User: The target is ribosome-binding factor A from Acidobacteriota.

Target sequence: MEQRALKHHRERLGEAIREEIGAILEGELGDPRIGLVTVSEVMIASNGKSAIVLVAVAGEEQEAVDTLEGLAAATGYIRHEVAARLGLRVAPELLFRLDQTERYGGRVEELLKRVNKRKKSSR

Starting minibinder sequence: SPDRITLKELLREYIELAGGEQAPFFLEQLDADESPPDQPSEEFQRMFRAVFGGDFERIEELHRRLQ

Modelled complex:
């Protein structure tokens, strides 16, 4: 019961934060690096201290890079406004990320190397 | 086998390697996930895929090979 209520609260808070960030992005930032961006989701950590803000950026890869740089520079302002508008004493720390469902690198191969070292030394 | 690595342990190593600024977020989510060690919750999997994409499935495949 208590864990389900806390999860529901975080989901509700995440939805509220998403709406407020969307409003801020619509016309309250003047940074020319920020392109056409939509907030797709806000994921609040279980401890409530941080949140990942997933965004979709129109255009090509450079527009996405530039937008994330501008959002990172505006993070303090956005966090402050979100806290004020929602009446929070402490808003979660915000980390802006692209939705990268189909983007990944060779990090899994490096993981394989680490796991092989562990398996060898465990035997 | 006493030398087996669980899927959650493998995910933890990946997060430490690749998570960058998001690593604390995902380590917290993984620690809070009460599902069995080889079956992270659907909620964790969804969050993970949203940030790391198809690497989740590659890690699952790696996990199967290590059994």
């Amino acid at each position: 019961m208590e864990q389900r209520a806390l999860k529901h609260h975080r989901e509700r808070l995440g939805e509220a934060i998403r709406e407020e960030i969307g409003a801020i992005l619509e016309g309250e930032l003047g940074d020319p690096r920020i392109g056409l961006v939509t907030v797709s989701e806000v994921m609040i950590a279980s401890n409530g201290k941080s949140a990942i803000v997933l965004v979709a950026v129109a255009g090509e890869e450079q527009e996405a890079v530039d937008t994330l740089e501008g959002l990172a520079a505006a993070t303090g302002y956005i966090r402050h406004e979100v806290a004020a508008r929602l009446g929070l004493r402490v808003a979660p720390e915000l980390l802006f990320r692209l939705d990268q469902t189909e983007r990944y690198g060779g990090r899994v191969e490096e993981l394989l190397k680490r796991v092989n070292k562990r398996k060898k030394s465990s035997r | 086998s006493p030398d087996r690595i669980t899927l959650k342990e493998l995910l933890r190593e990946y997060i430490e390697l690749a998570g960058g600024e998001q690593a604390p977020f995902f380590l917290e989510q993984l620690d809070a996930d009460e599902s069995p060690p080889d079956q992270p919750s659907e909620e964790f999997q969804r969050m993970f895929r949203a940030v790391f994409g198809g690497d989740f499935e590659r890690i699952e495949e790696l996990h199967r090979r290590l059994q």

Model: Every structure and binding outcome here comes from computation, with nothing measured by experiment.

User: The first step gives the binder lysine in place of Glu43, lysine in place of Arg49 and glutamate in place of Asp55. Is that predicted to strengthen or weaken binding?

Model: It is predicted to weaken it, so the starting sequence remains the working design. Before the edits, Glu43 forms a salt bridge with the target's Lys7, Arg49 grazes its Thr101, and Asp55 rests against its Tyr104 and Val108. Afterward, the binder cannot be placed reliably. A lysine facing Lys7 might be repelled, but the three edits cannot be judged separately.

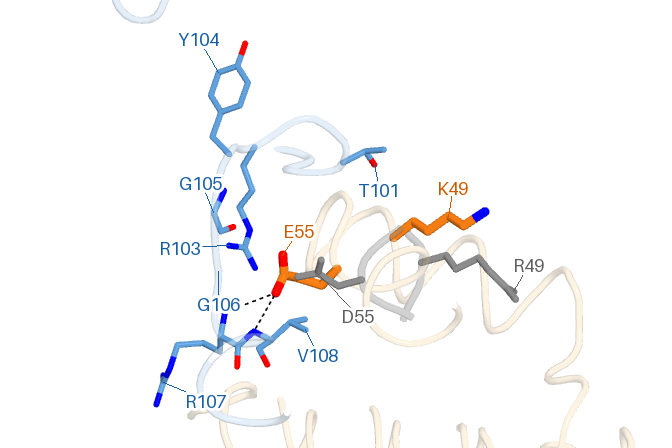
Glutamate in place of Asp55 and lysine in place of Arg49 near the target's Thr101, Tyr104 and Val108, with old side chains gray, new ones orange and target residues blue. Each close-up shows one of several predicted models, with close polar atoms joined by dashes; only those that persist from model to model count as bonds in the text.

User: Is glutamine in place of Leu17 an upgrade over the working design?

Model: Yes, it's a predicted upgrade, and it is carried forward. Leu17, on the binder's first helix, lies against the target's Arg107, Glu110, Leu111 and Arg114. Glutamine stays against Glu110 and Arg114, and the binder's Glu21 gains contact with the target's Leu95. An amide may be comfortable between those charged neighbors, though that need not make it the only good fit.

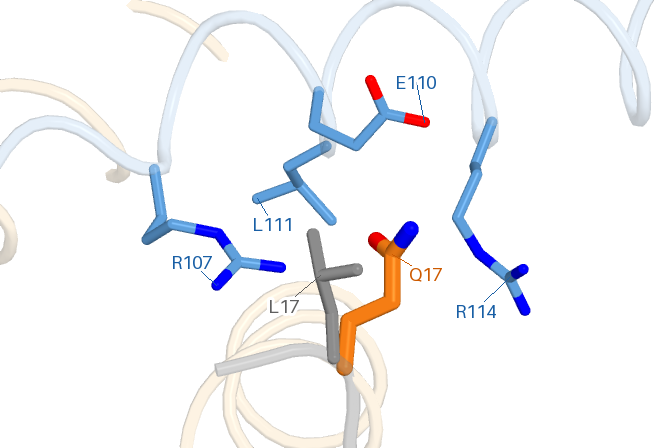
Glutamine in place of Leu17, beside the target's Arg107, Glu110, Leu111 and Arg114.

User: How does predicted affinity change with arginine in place of Ala50?

Model: Predicted affinity rises, and Arg50 joins the working design. Ala50, on the third helix, offers a backbone hydrogen bond to the target's Gln100. Arginine trades that for salt bridges with the target's Glu41 and Asp99 and contact with its Leu54. Elsewhere, the binder's Gly54 loses a backbone hydrogen bond, while its Glu43 no longer sits close to the target's like-charged Glu11. The likeliest source of the gain is a long, positive side chain reaching both acidic residues.

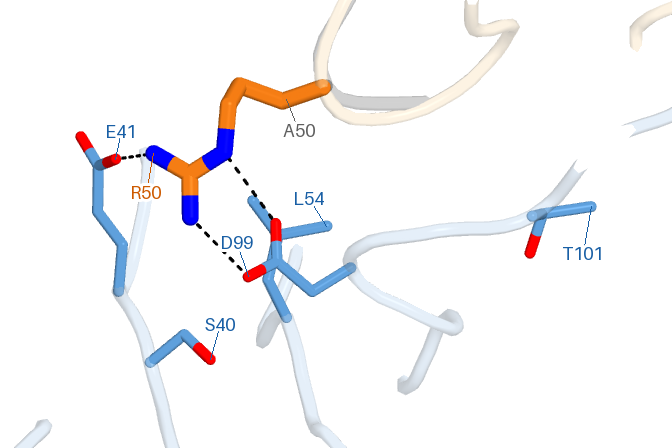
Arginine in place of Ala50, with the target's Glu41, Leu54 and Asp99.

User: Do arginine in place of Gln17, aspartate in place of Gln29 and lysine in place of Ala32 strengthen or weaken predicted binding?

Model: They are predicted to weaken it greatly, and all are dropped. In the working design, Gln17 hydrogen bonds to the target's backbone at Arg107 and Leu111. On the second helix, Gln29 hydrogen bonds to the target's Ser46, which Ala32 just brushes. The variant has no dependable bound arrangement, and any of the new charges could be responsible.

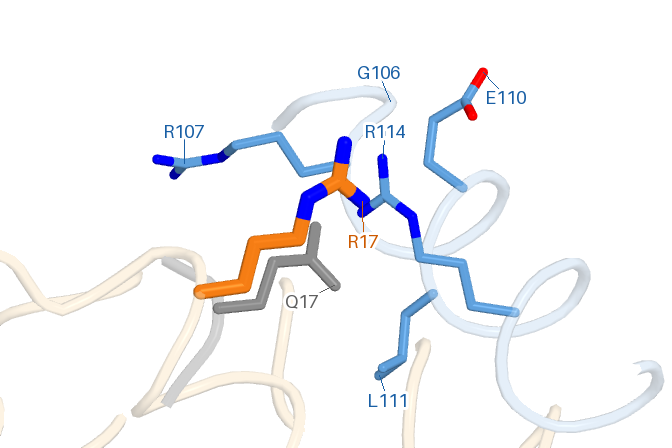
Arginine in place of Gln17, near the target's Arg107, Glu110, Leu111 and Arg114.

User: Is methionine in place of Phe25 an upgrade?

Model: No, it's a large predicted downgrade, so Phe25 stays. Its ring extends from the second helix across the target's Met43, Ile44, Ala45 and Ile52, a hydrophobic patch on the strands. With methionine, the prediction settles on no trustworthy complex. A thin, flexible chain probably cannot cover that patch as a flat ring does.

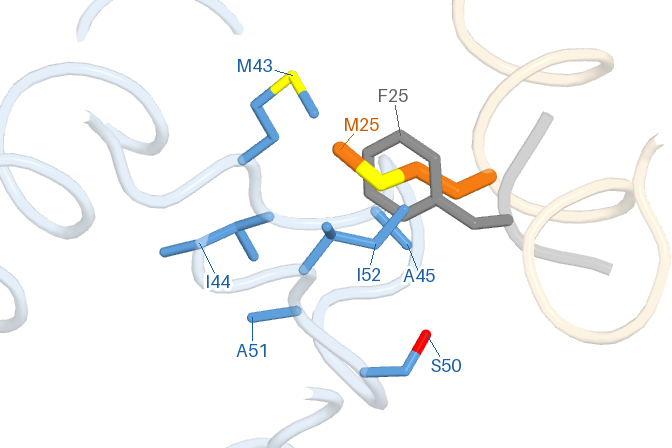
Methionine in place of Phe25, by the target's Met43, Ile44, Ala45 and Ile52.

User: What happens to predicted affinity with alanine in place of Glu34?

Model: Predicted affinity holds about steady, and the working design keeps Glu34. This loop residue only skims the target's Gln3, and alanine makes no lasting contact. The position seems to contribute little.

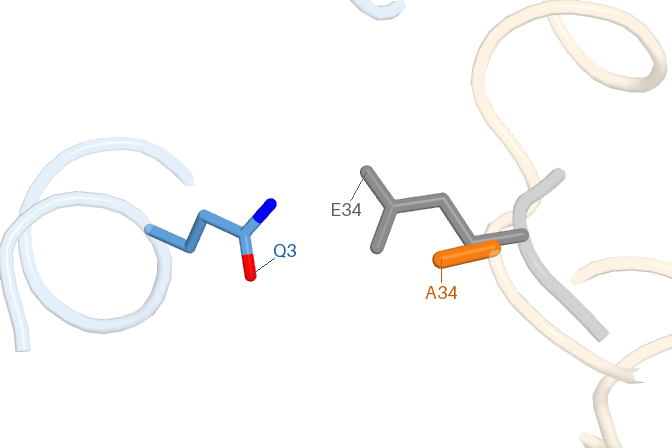
Alanine in place of Glu34, near the target's Gln3.

User: Does leucine in place of Phe25 strengthen or weaken predicted binding?

Model: It is predicted to weaken it sharply, and is discarded. Phenylalanine's seat on the target's Met43, Ile44, Ala45 and Ile52 again gives way to an uncertain placement. Leucine and methionine are both hydrophobic, so the patch appears to need the ring's size and shape as well.

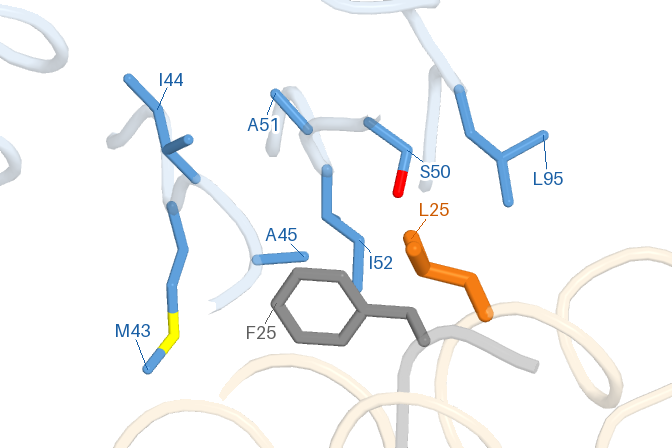
Leucine in place of Phe25, with the target's Met43, Ile44, Ala45 and Ile52.

User: Are tyrosine in place of Gln17, leucine in place of Gln22 and phenylalanine in place of Ile59 an upgrade together?

Model: No, they're a predicted downgrade, and none is kept. Tyr17 swaps glutamine's bonds to the target's backbone for a hydrogen bond to its Glu110. Leu22, on the second helix, gives up a hydrogen bond to the target's Arg97 but adds contact with Ile52 and Leu95. Phe59, on the fourth helix, presses on the target's Val108 and Leu111, where isoleucine only grazes Leu111. Meanwhile, the binder's Ile5, Glu21 and Asp55 lose contacts. The added bulk may disturb the fit, but no single edit can be blamed.

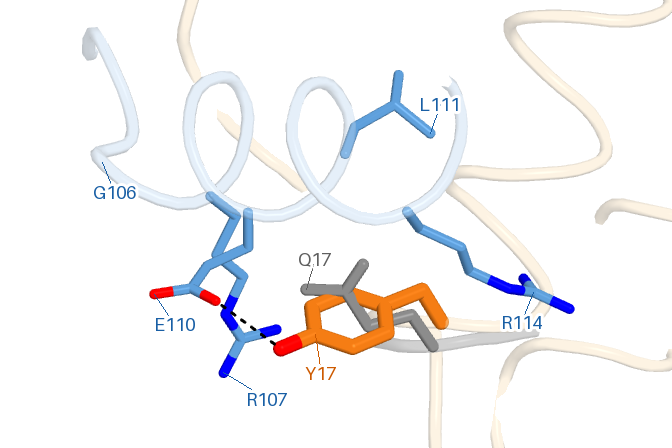
Tyrosine in place of Gln17, near the target's Arg107, Glu110, Leu111 and Arg114.

User: How does valine in place of Glu43 affect predicted affinity?

Model: Predicted affinity falls steeply, so Glu43 stays. On the third helix, it lies against the target's Lys7, whereas the valine variant has no credible docked position. A long acidic side chain plausibly suits that positive neighbor, and valine's branching also tends to destabilize helices. The lost contact alone hardly explains so large a drop.

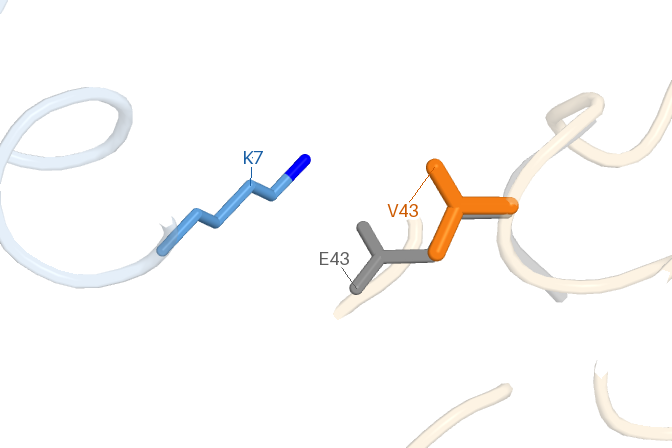
Valine in place of Glu43, beside the target's Lys7.

User: Is methionine in place of Gln29 predicted to strengthen or weaken binding?

Model: It is predicted to weaken it greatly, and the working design is unchanged. Gln29 nestles against the target's Ala45 and Ser46, hydrogen bonding to both the backbone and side chain of that loop serine. With methionine, the binder's placement becomes unreliable. Methionine has similar reach but no amide, which suggests the hydrogen bonds matter.

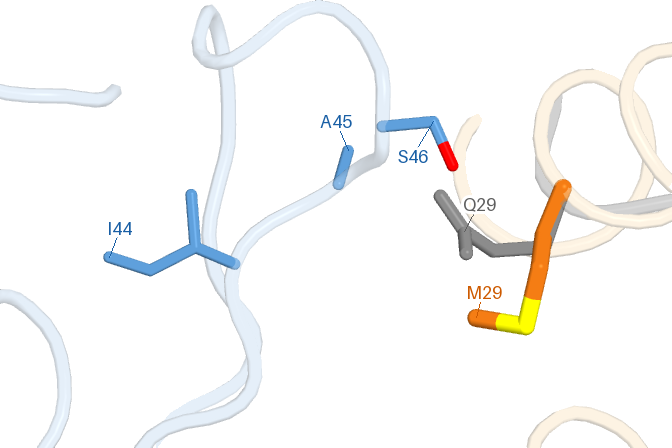
Methionine in place of Gln29, with the variant laid onto the earlier design's pose near the target's Ile44, Ala45 and Ser46.

User: Is phenylalanine in place of Gln22 an upgrade?

Model: Yes, it's a large predicted upgrade, and Phe22 enters the working design. Glutamine touches and hydrogen bonds to the target's Arg97. The ring instead spans Ile52, Leu95 and Arg97. The binder's Val51 also gains contact and a backbone hydrogen bond with Arg97, while its Glu21 leaves Leu95. Covering this hydrophobic surface probably outweighs the lost polar bond. Leucine reaches the same residues, but its companion edits prevent a fair comparison.

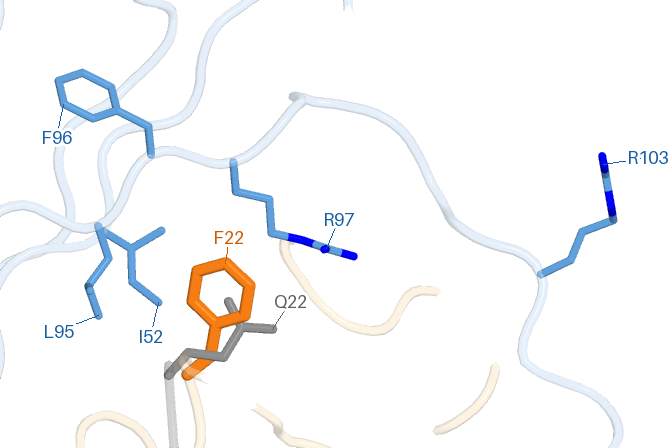
Phenylalanine in place of Gln22, with the target's Ile52, Leu95 and Arg97.

User: What does glutamate in place of Ala32 do to predicted affinity?

Model: Predicted affinity falls, so Ala32 remains. Alanine scarcely meets the target's Ser46. Glutamate leans on it, while the binder's Gln29 loses its snug contact with the same serine. The longer side chain may be crowding a more useful neighbor.

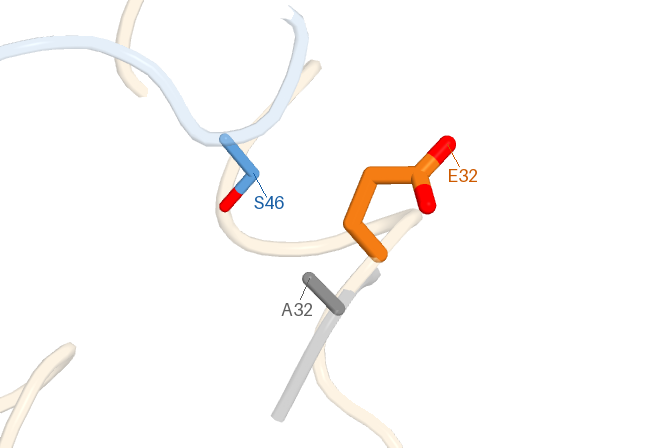
Glutamate in place of Ala32, next to the target's Ser46.

User: Do phenylalanine in place of Gln29, asparagine in place of Arg46 and lysine in place of Arg50 strengthen or weaken predicted binding?

Model: They are predicted to weaken it substantially, and all are set aside. Phe29 touches the target's Arg10 and Ser46 without glutamine's hydrogen bonds. On the third helix, Asn46 loses arginine's salt bridge to the target's Glu41. Lys50 still pairs with Glu41, but no longer with Asp99. A new hydrogen bond from the binder's Glu28 to Ser46 apparently cannot compensate. Each edit removes a polar interaction, and their shares of the loss are unknown.

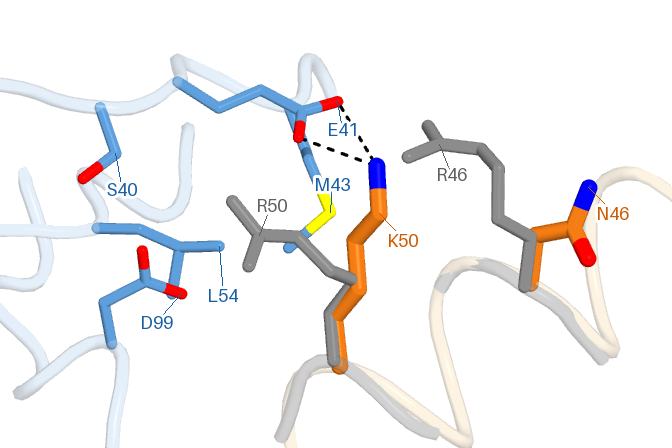
Lysine in place of Arg50 and asparagine in place of Arg46, near the target's Glu41, Leu54 and Asp99.

User: Is glycine in place of Ala32 an upgrade?

Model: No, it's a predicted downgrade, and alanine is retained. The faint touch on the target's Ser46 disappears. The binder's Phe25 gains contact with the target's Ala51, and its Glu13 loses contact with Leu111. These shifts explain little, but glycine may loosen the helix carrying Phe25 and Gln29. Alanine seems to suit by being both small and helix-friendly.

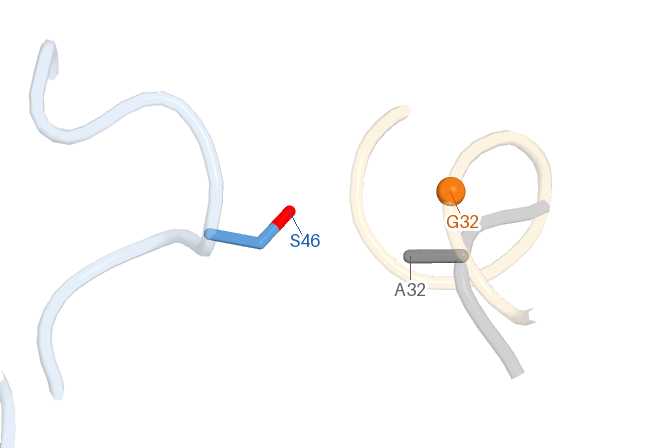
Glycine in place of Ala32, near the target's Ser46.

User: How does predicted affinity respond to lysine in place of Gln29?

Model: Predicted affinity falls sharply, so Gln29 stays. Its hold on the target's Ala45 and Ser46 is replaced by no convincing binding mode. Lysine can donate hydrogen bonds, but glutamine's neutral amide can both donate and accept. No replacement tried here offers that, which may be why every variant lacking Gln29 fares poorly.

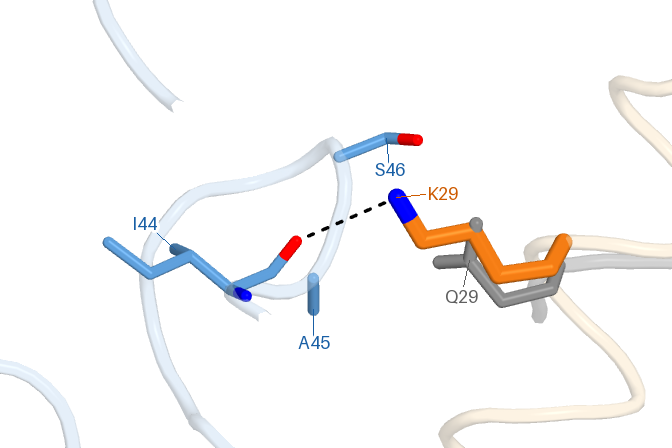
Lysine in place of Gln29, by the target's Ile44, Ala45 and Ser46.

User: Does valine in place of Ile59 strengthen or weaken predicted binding?

Model: Neither; predicted binding stays about the same, and Ile59 is kept. Both side chains touch the target's Leu111, so isoleucine's extra carbon seems dispensable.

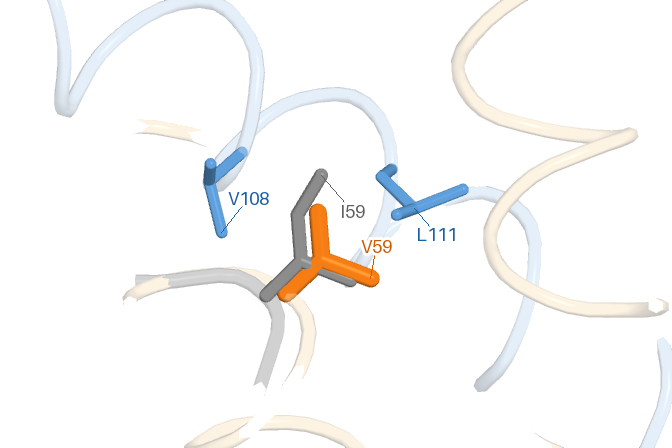
Valine in place of Ile59, with the target's Val108 and Leu111.

User: Are leucine in place of Gln17, alanine in place of Glu28 and histidine in place of Arg46 an upgrade?

Model: Yes, they're a predicted upgrade, and all three are carried forward. Leu17 gives up glutamine's bonds to the target's backbone and lies against its Glu110, Leu111 and Arg114. Ala28, on the second helix, only brushes the target's Asn47, whose backbone glutamate hydrogen bonds to. His46 turns the salt bridge with the target's Glu41 into a hydrogen bond. The binder's Phe25 spreads onto the target's Ser50 and Ala51, while its Leu10 and Glu13 lose contacts.

A better seat for Phe25 may help, but no edit can be credited alone. In particular, this does not show that leucine beats glutamine at position 17, since the earlier single edit favors glutamine.

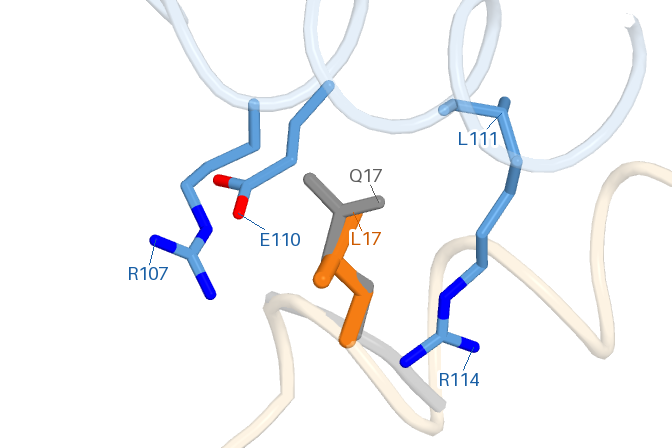
Leucine in place of Gln17, beside the target's Arg107, Glu110, Leu111 and Arg114.

User: What is the change in predicted affinity with phenylalanine in place of Leu62?

Model: Predicted affinity is roughly level, so Leu62 stays. From the fourth helix, leucine meets the target's Leu111 and Leu112, whereas phenylalanine meets Leu112 and Val115. The binder's Leu66 gains contact with the target's Lys119, but its Glu13 loses a salt bridge to Arg114 and its Tyr14 leaves Leu111. The gains and losses appear to cancel.

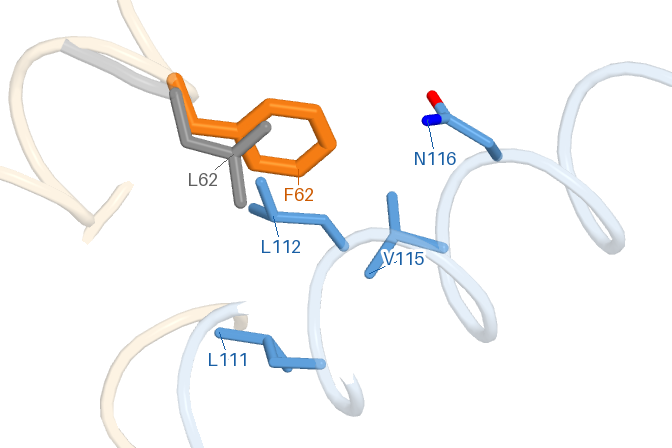
Phenylalanine in place of Leu62, with the target's Leu111, Leu112 and Val115.

User: Which design comes out best overall?

Model: The best carries phenylalanine in place of Gln22, alanine in place of Glu28, histidine in place of Arg46 and arginine in place of Ala50, with position 17 back at leucine. It is predicted to bind far better than the start, and its modelled interface is confident.

Final sequence: SPDRITLKELLREYIELAGGEFAPFFLAQLDADESPPDQPSEEFQHMFRRVFGGDFERIEELHRRLQ

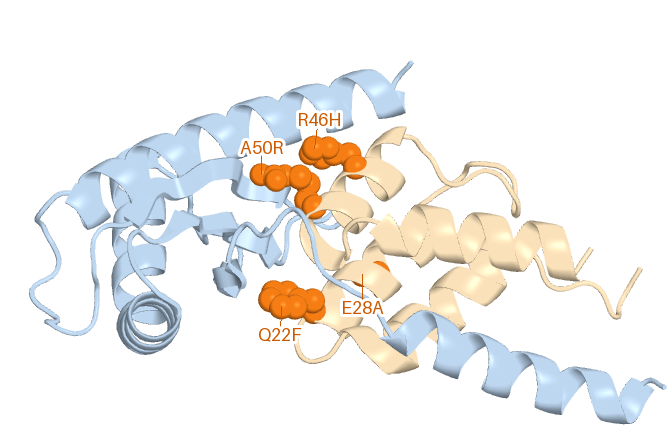
The whole final complex, with the target pale blue, the binder pale orange and side chains that differ from the start as orange spheres.

User: What does this target want from a binder?

Model: The predictions favor aromatic rings at binder positions 22 and 25, covering the target's strands around Ile52, from Met43 and Ala45 across to Leu95 and Arg97. They favor glutamine at 29 for hydrogen bonds to the target's Ser46, with a small alanine nearby at 32. Charges do best as complements: Arg50 reaching the target's Glu41 and Asp99, and Glu43 facing its Lys7 and Arg10.

Along the target's helix from Arg107 to Val115, the binder's Leu10, Tyr14, Leu62 and Leu66 supply hydrophobic contact, though only Leu62 is varied. Position 17 accommodates leucine or glutamine, and the single edits at 34, 59 and 62 make little difference.

The predictions argue against trading Phe25 for a nonaromatic hydrophobic residue, removing the amide at 29, putting valine at 43, or placing glutamate or glycine at 32.